Reshaping a minibinder against a DNA-deoxyinosine glycosylase

The target, DNA-deoxyinosine glycosylase from Candidatus Fimimonas, possibly one domain of it: MILQGFAPVFDENSRILVLGSFPSVKSRRTEFYYGNNRNRFWHVMQQAFGGSIRTKEDKISLCLANGIALWDIVQSCTAKGSLDSSLRNVSLVDLSLLNGCPLQKILCNGALAYKLVVKAYGGSLPVFKMPSTSPANVRFDGQVWIRALTGKE

The starting binder, 72 residues long: NLEYEIGRIILIYMIEEYLDFKADTDEAVKNAKSKKDKKILKERGEDLEDMKEELEELIEIVFELKKEEASN

Modelled complex:
């Protein structure tokens, strides 16, 4: 069994990186970020920027049009011995891949993502712990996200 | 072992999140009054099962990492 993160969503206009820990079971089944319908991330994006969130393509377009990059800090986890000597049991992404983007800040989706970024990130961008958008966060406050994503009060 | 340290952190945070969500959900089930509330809690039960599956996978990963650490 291998837990593997999605490819990052970004382009040359990306100004804010939203960084999760790793895809949930439901996201892996839907094959895209925050794919559980009860996850609030896409609802927050629609509230912040407007637009459609019906399809994977809509979600990607909404992110890129608004300068939002998506990634997860865990690249892979595997529960069995590697048949390929390059595979690791736990692997974190190399955030320097995004050094070419005009990133201004990193928004960590939840406490785990924040803990891992603080441990692994040696760069100069400000890193913020955001309330998890997971349905497990029963006290979710979406206004915290909207203010961070838009820069507005 | 850095991989074991990271794996253990992931597991600890996921266990705490799962247990908190389960406790909140069990309490909410006791107090559910409407059909709408009961539907919402059924959906949360599905999310709890998904999280449990994730934890089972992570336990396997961390167990293997501990074995590798003991072998070094």
């Amino acid at each position: 069994m291998i837990l593997q993160g999605f490819a990052p969503v970004f382009d040359e206009n990306s100004r804010i990186l939203v960084l999760g820990s790793f895809p949930s079971v439901k996201s892996r089944r839907t094959e895209f970020y925050y794919g559980n319908n009860r996850n609030r991330f896409w609802h927050v994006m629609q509230q912040a920027f407007g637009g459609s969130i019906r399809t994977k393509e809509d979600k990607i377009s909404l992110c890129l049009a608004n300068g939002i990059a998506l990634w997860d800090i865990v690249q892979s986890c595997t529960a069995k011995g590697s048949l390929d000597s390059s595979l690791r049991n736990v692997s974190l992404v190399d955030l320097s891949l995004l050094n070419g983007c005009p990133l201004q800040k990193i928004l960590c989706n939840g406490a785990l993502a924040y803990k891992l970024v603080v441990k692994a990130y040696g760069g100069s961008l400000p890193v913020f712990k955001m309330p998890s958008t997971s349905p497990a966060n029963v006290r979710f406050d979406g206004q915290v996200w909207i203010r961070a994503l838009t820069g507005k009060e | 072992n850095l991989e074991y340290e990271i794996g253990r952190i992931i597991l600890i945070y996921m266990i705490e999140e799962y247990l908190d969500f389960k406790a909140d959900t069990d309490e909410a089930v006791k107090n559910a009054k409407s059909k709408k509330d009961k539907k919402i809690l059924k959906e949360r039960g599905e999310d709890l099962e998904d999280m449990k599956e994730e934890l089972e996978e992570l336990i396997e990963i961390v167990f293997e990492l501990k074995k590798e650490e003991a072998s070094n």

The binder lays two helices across the site. The first runs from the target's Val90 and Leu92, past Leu112, Lys115 and Lys119, to a loop holding Pro135, Ala136 and Val138. The second passes the target's Arg38, Asn36 and Val25 and reaches a strand at Cys77 to Ala79.

All structures and binding effects here are computed, and none is measured. Each step makes substitutions in the best binder so far, the incumbent, and is compared with it.

Step 1. What happens with I10K, E17L and E60Q? The binder's Ile10 rests on the target's Leu112, Glu17 meets the target's Ala136, and Glu60 has no lasting partner.

Result: Predicted affinity is far lower, and the variant cannot be placed reliably. A charged lysine against a hydrophobic patch is a plausible cause, though the other substitutions may share the blame.

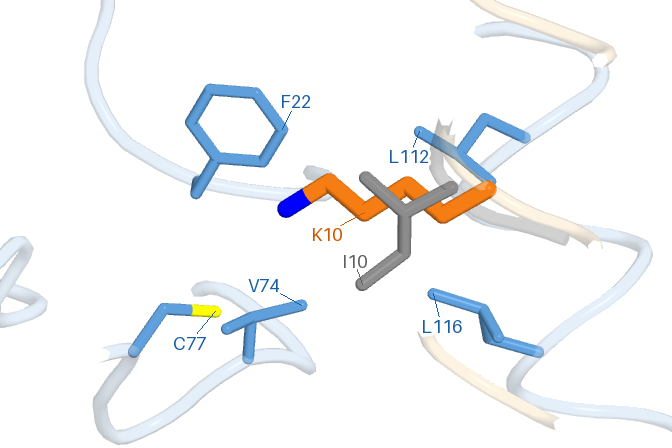
I10K, overlaid on the incumbent's pose near the target's Phe22, Leu112 and Leu116, with the old side chain gray, the new one orange and target residues blue. Dashes in these pictures mark polar contacts in a single prediction; the description keeps to bonds found in a majority of the models.

Step 2. How do R44N and L58M fare? Both lie in the second helix, where Arg44 only grazes the target's Val138 and Leu58 makes no consistent contact.

Result: The modelled interaction gets stronger, and this variant becomes the incumbent. Asn44 hydrogen-bonds to the target's Arg38, while Met58 reaches the target's Cys77. Removing a positive charge near Arg38 may help, as may methionine's longer, flexible chain, but their shares cannot be separated.

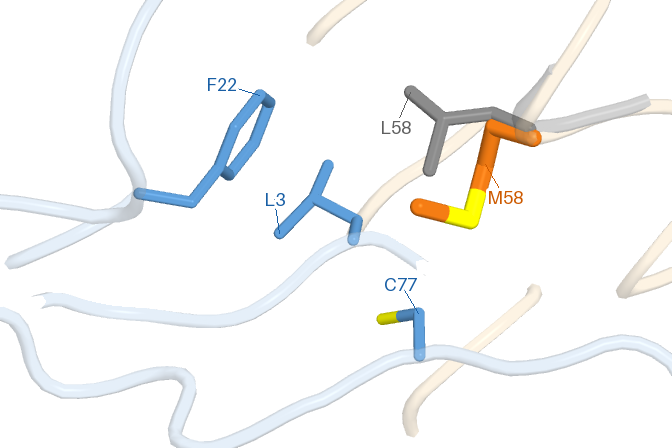
L58M beside the target's Leu3, Phe22 and Cys77.

Step 3. What comes of E3D, D24Y and S71A? Glu3 brushes the target's Arg88, Asn89 and Val90. Asp24 lies on the target's Val138 and forms a salt bridge with its Arg139. Ser71 has no regular contact.

Result: The trio is predicted to stabilize the complex, and all three are carried forward. The shorter Asp3 settles against the target's Asn89, Tyr24 keeps the Val138 contact without the salt bridge, and Ala71 stays clear. An aromatic ring may cover valine better, and alanine favors helices, but neither effect is isolated.

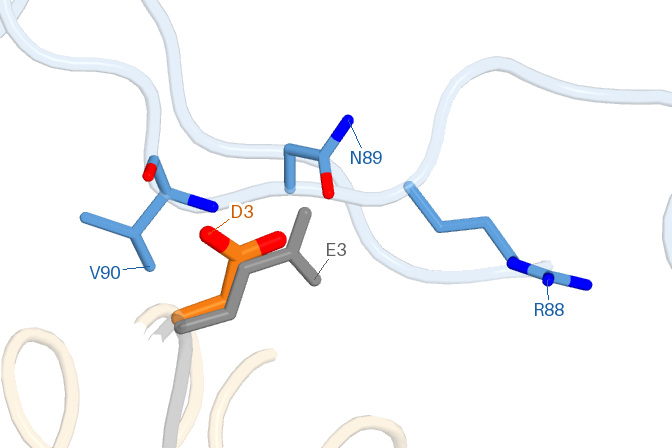
E3D with the target's Arg88, Asn89 and Val90.

Step 4. Where do Y13H, D47H and E53Q lead? Tyr13 covers the target's Ala111, Leu112 and Lys115. Asp47 forms salt bridges with the target's Lys26 and Arg38, hydrogen-bonds to its Asn36 and touches its Pro135. Glu53 lies on the target's Val25 and pairs with its Arg29.

Result: This variant is far inferior by the score. On the target, His13 retains only Leu112, His47 touches Pro135 and Ala136, and Gln53 keeps Val25. Losing Asp47's polar network looks costly, since a mostly neutral histidine cannot replace a carboxylate between basic residues.

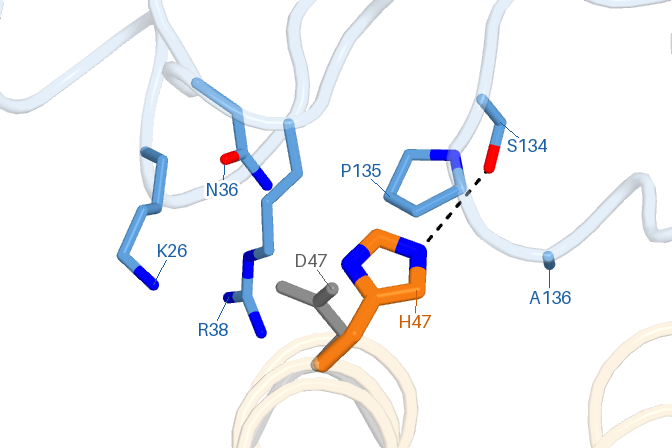
D47H among the target's Lys26, Asn36, Arg38 and Pro135.

Step 5. What about I40Y, E43Q and D50Q? Ile40 skims the target's Arg38, which Glu43 engages through packing, a salt bridge and a backbone hydrogen bond. Asp50 touches the target's Val25 and pairs with its Lys26 and Arg29.

Result: Predicted affinity is about the same, so the incumbent stays. Tyr40 remains peripheral, Gln43 keeps the packing and backbone bond, and Gln50 lies against the target's Val25 and Lys26. The lost salt bridges may be dispensable, or offset by new hydrogen bonds from the binder's Asp3 and Glu68 to the target's Asn89.

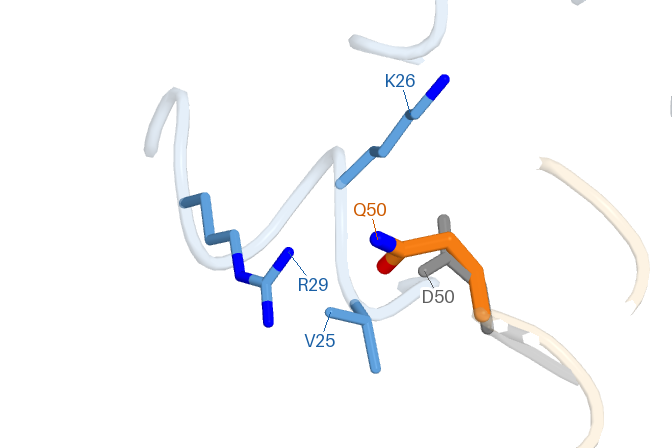
D50Q next to the target's Val25, Lys26 and Arg29.

Step 6. How does the first helix take I9N and E17G? Ile9 leans on the target's Lys115 and Lys119, and Glu17 on its Ala136.

Result: The modelled interaction gets much weaker, with no dependable binding position. Asparagine offers little nonpolar surface to the lysines' hydrocarbon stems, and both new residues are poor helix formers, so packing and fold may suffer together.

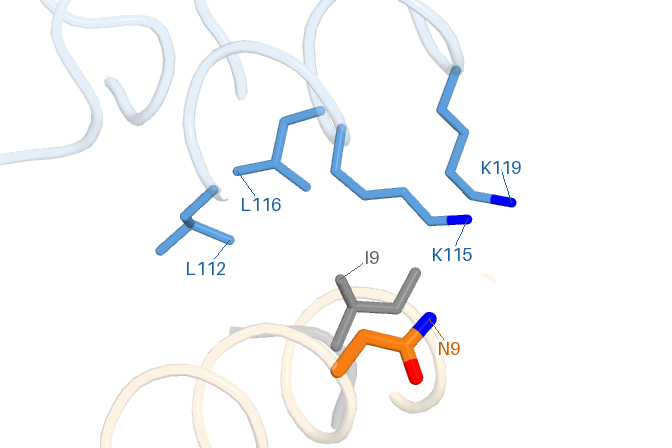
I9N, overlaid on the incumbent's pose, with the target's Leu112, Lys115, Leu116 and Lys119.

Step 7. What follows from D3I, G7V and N44W? Asp3 touches the target's Asn89, Gly7 sits just within reach of its Val90, and Asn44 hydrogen-bonds to its Arg38.

Result: The set is predicted to destabilize the complex severely, leaving the binder's placement uncertain. Each substitution adds hydrophobic bulk. Valine may crowd a gap that glycine fits, though the other two are also suspects.

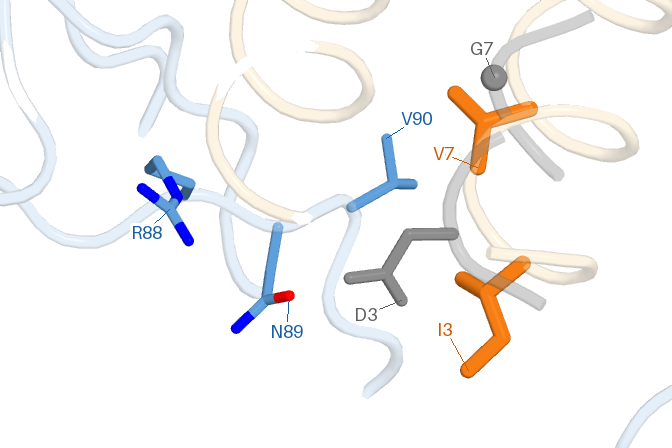
D3I and G7V, overlaid on the incumbent's pose, by the target's Arg88, Asn89 and Val90.

Step 8. What do E43L and E53Q do? Glu43 has its salt bridge with the target's Arg38, and Glu53 with the target's Arg29.

Result: Predicted affinity hardly moves, and neither is kept. Leu43 preserves the packing and backbone hydrogen bond to Arg38, and Gln53 still touches the target's Val25. Both charges seem expendable, which points away from E53Q as the main problem in step 4.

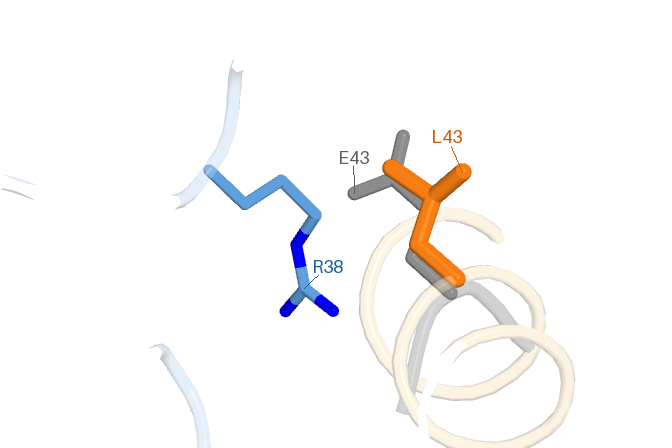
E43L against the target's Arg38.

Step 9. How do D3Y, Y13W and E64D play out? Asp3 meets the target's Asn89, Tyr13 spans its Ala111, Leu112 and Lys115, and Glu64 rests on its Ala79.

Result: By the score, the variant is much inferior. Tyr3 hydrogen-bonds to the target's Arg88 and contacts its Val90, but Trp13 holds only Leu112 and Asp64 scarcely reaches Ala79. The larger rings may fit poorly, and the new contacts evidently do not compensate.

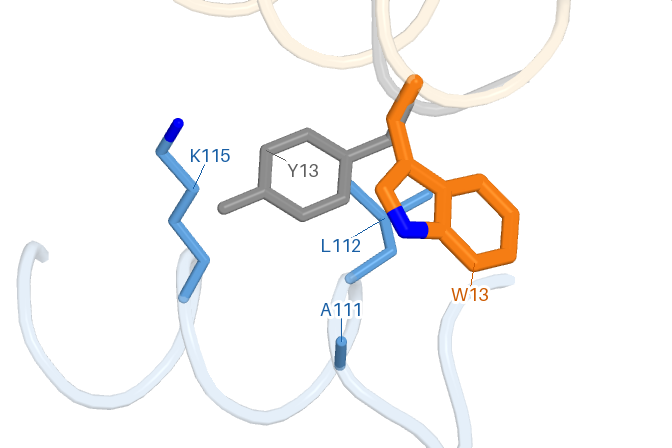
Y13W facing the target's Ala111, Leu112 and Lys115.

Step 10. What is the effect of E43D, D47L and M51L? Glu43 and Asp47 share the target's Arg38, Asp47 also engages its Lys26 and Asn36, and Met51 lies on its Ala136.

Result: Predicted affinity is sharply lower. Asp43 keeps just the backbone bond, Leu47 trades its polar partners for packing on the target's Pro135 and Ala136, and Leu51 nearly loses contact. As in step 4, the missing carboxylate at 47 is a likely contributor.

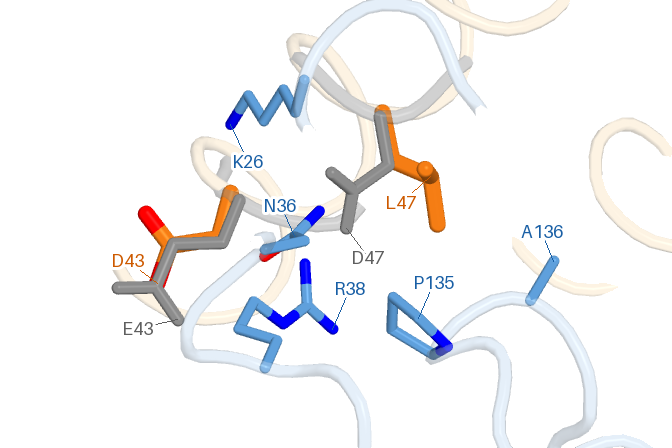
D47L and E43D near the target's Lys26, Asn36, Arg38, Pro135 and Ala136.

Step 11. What do I10S, D50E and E68W bring? Ile10 touches the target's Leu112 and Leu116, Asp50 pairs with its Lys26 and Arg29, and Glu68 pairs with its Lys80 and Arg88.

Result: The modelled interaction is essentially unchanged, and the incumbent holds. Ser10 keeps Leu112, Glu50 hydrogen-bonds to the backbone of Lys26, and Trp68 loses steady contact. The binder's Met58 shifts from the target's Cys77 to its Phe22. Position 10 apparently accepts a small polar residue, so any trouble with lysine there may reflect length or charge.

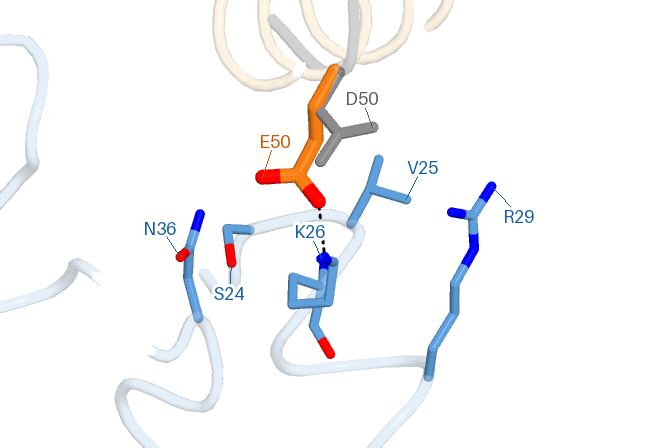
D50E alongside the target's Val25, Lys26 and Arg29.

Step 12. What happens under D3F, Y24M and I40G? Asp3 contacts the target's Asn89, Tyr24 covers its Val138, and Ile40 lightly touches its Arg38.

Result: The modelled interaction gets far weaker, and no trustworthy placement emerges. A bulky residue at 3 again accompanies a large loss, but removing the tyrosine ring or putting glycine in a helix could also be responsible.

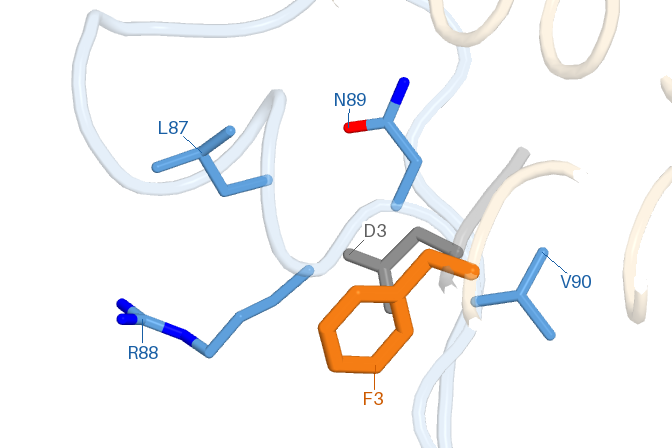
D3F, overlaid on the incumbent's pose, near the target's Arg88, Asn89 and Val90.

Step 13. How do I6V, E57R and L65P compare? Ile6 sits on the target's Val90 and Leu92. Glu57 touches the target's Met1 and pairs with its Arg28, while Leu65 grazes its Val90.

Result: Predicted affinity is lower. The smaller Val6 loses Leu92, Arg57 barely reaches Met1, and Pro65 has no stable contact. The binder's Glu54 takes over the bridge to Arg28. Thinner packing, charge repulsion and a proline-distorted helix could each contribute.

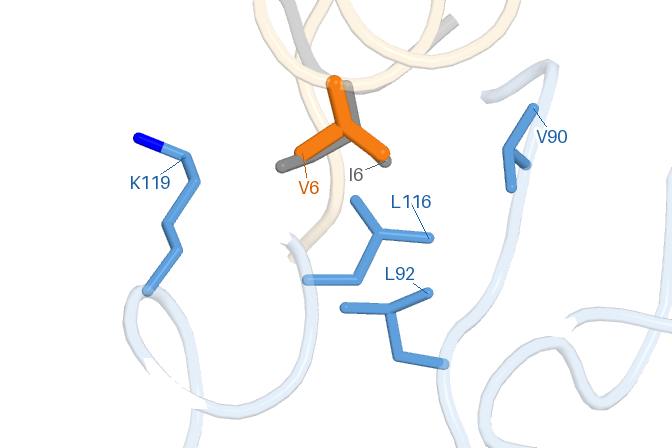
I6V with the target's Val90 and Leu92.

Step 14. What of Y24D, N44R and M58L, which restore starting residues? Tyr24 lies on the target's Val138, Asn44 bonds to its Arg38, and Met58 touches its Cys77.

Result: These reversions are predicted to destabilize the complex greatly. Asp24 regains its bridge to the target's Arg139, but Arg44 and Leu58 lose their predecessors' contacts. The binder's Glu43 also loses its bonds to Arg38, which pairs with the binder's Glu46 instead. The three reverted positions evidently matter as a group.

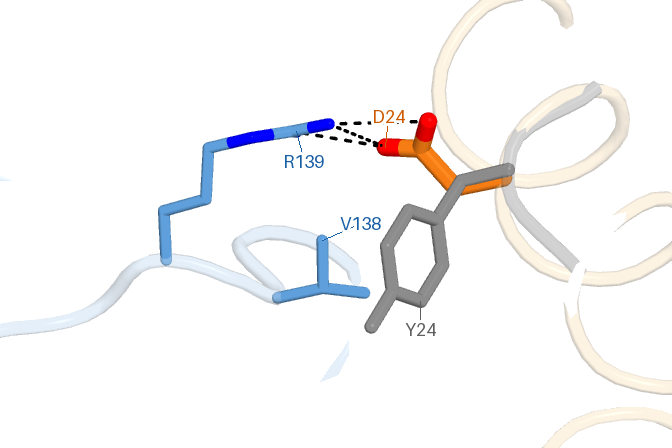
Y24D beside the target's Val138 and Arg139.

Step 15. Where do I6E and E57Q leave the design? Ile6 nestles against the target's Val90 and Leu92, and Glu57 meets its Met1 and Arg28.

Result: Predicted affinity is much lower, with no convincing bound arrangement. Pressing a carboxylate onto nonpolar side chains is probably costly, although the lost charge at 57 may add to it.

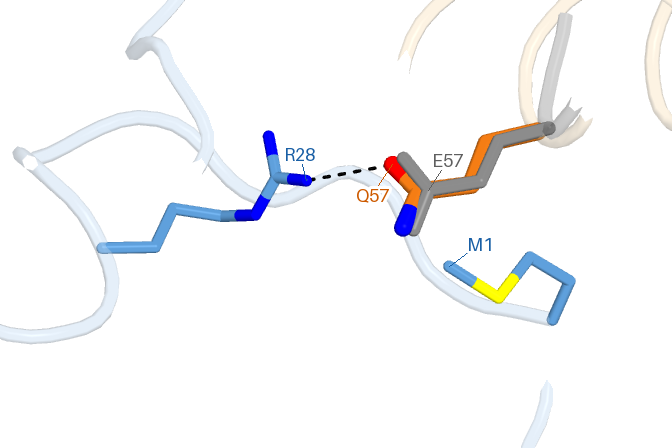
E57Q, overlaid on the incumbent's pose, with the target's Met1 and Arg28.

Step 16. How do E43L, D47H and E68Q combine? Glu43 pairs with the target's Arg38, Asp47 with its Lys26, Asn36 and Arg38, and Glu68 with its Lys80 and Arg88.

Result: The variant is inferior by the score. Leu43 still holds Arg38, His47 hydrogen-bonds to the target's Ser134, and Gln68 to its Asn89. Since E43L and the loss of Glu68 were each tolerated in other combinations, suspicion falls on replacing Asp47.

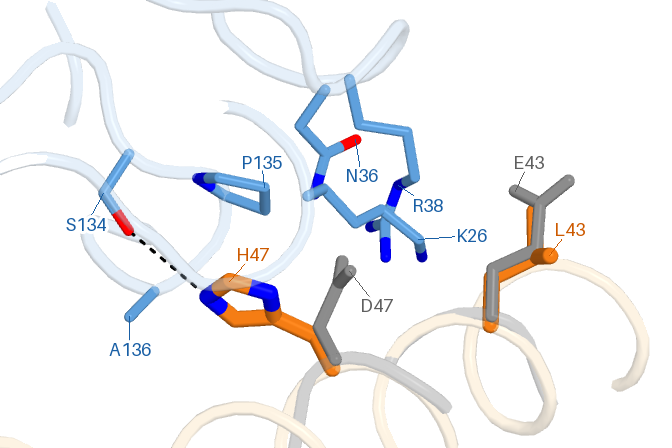
D47H and E43L around the target's Lys26, Asn36, Arg38 and Ser134.

Step 17. What results from Y13D, E54L and E64Y? Tyr13 covers the target's Ala111, Leu112 and Lys115. Glu54 touches the target's Ser24 and Val25, hydrogen-bonding to the latter's backbone, and Glu64 rests on its Ala79.

Result: Predicted affinity stays roughly level, and the set is not adopted. Asp13 keeps Leu112 and forms a salt bridge with Lys115. Leu54 gives up the hydrogen bond but reaches the target's Phe22, and Tyr64 keeps Ala79. New contacts may balance the lost ones.

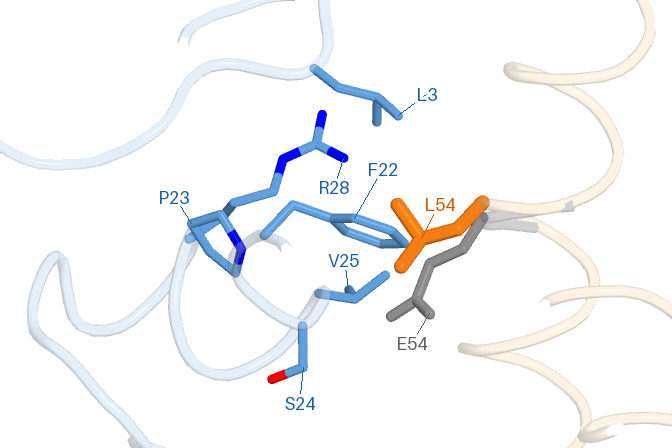
E54L near the target's Phe22, Ser24 and Val25.

The best design overall comes from step 3 and carries E3D, D24Y, R44N, L58M and S71A. It is far superior to the start by the score, with a confidently predicted interface.

Its sequence: NLDYEIGRIILIYMIEEYLDFKAYTDEAVKNAKSKKDKKILKENGEDLEDMKEELEEMIEIVFELKKEEAAN

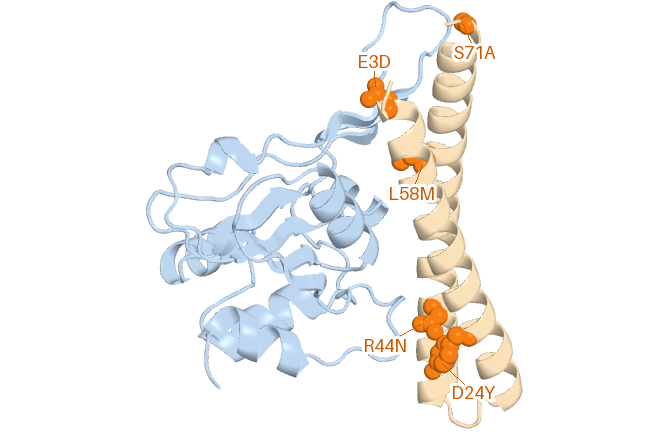
The whole final complex, with the target pale blue, the binder pale orange and side chains that differ from the start as orange spheres.

What does this target want? Substitutions always came in groups, so lessons about single positions are inferences. On the binder's second helix, the predictions favor aspartate at 47, facing the target's Lys26, Asn36 and Arg38; every variant replacing it loses ground. They also favor, as a set, a neutral hydrogen-bonding Asn44 by the target's Arg38, a flexible Met58 by its Cys77 and an aromatic Tyr24 over its Val138. The binder's acids at 43, 50, 53, 54, 64 and 68 appear more negotiable.

On the first helix, the predictions favor hydrophobic isoleucines at 6 and 9, against the target's Val90 and Leu92 and its Lys115 and Lys119 respectively. Position 13 seems to need a grip on the target's Lys115, through either tyrosine packing or an aspartate salt bridge. Glu17 and Glu57 are best retained, though the evidence is less direct. The predictions argue against bulk at binder positions 3 and 7, a negative charge at 6, lysine at 10, arginine at 44, and new glycines or prolines within the helices.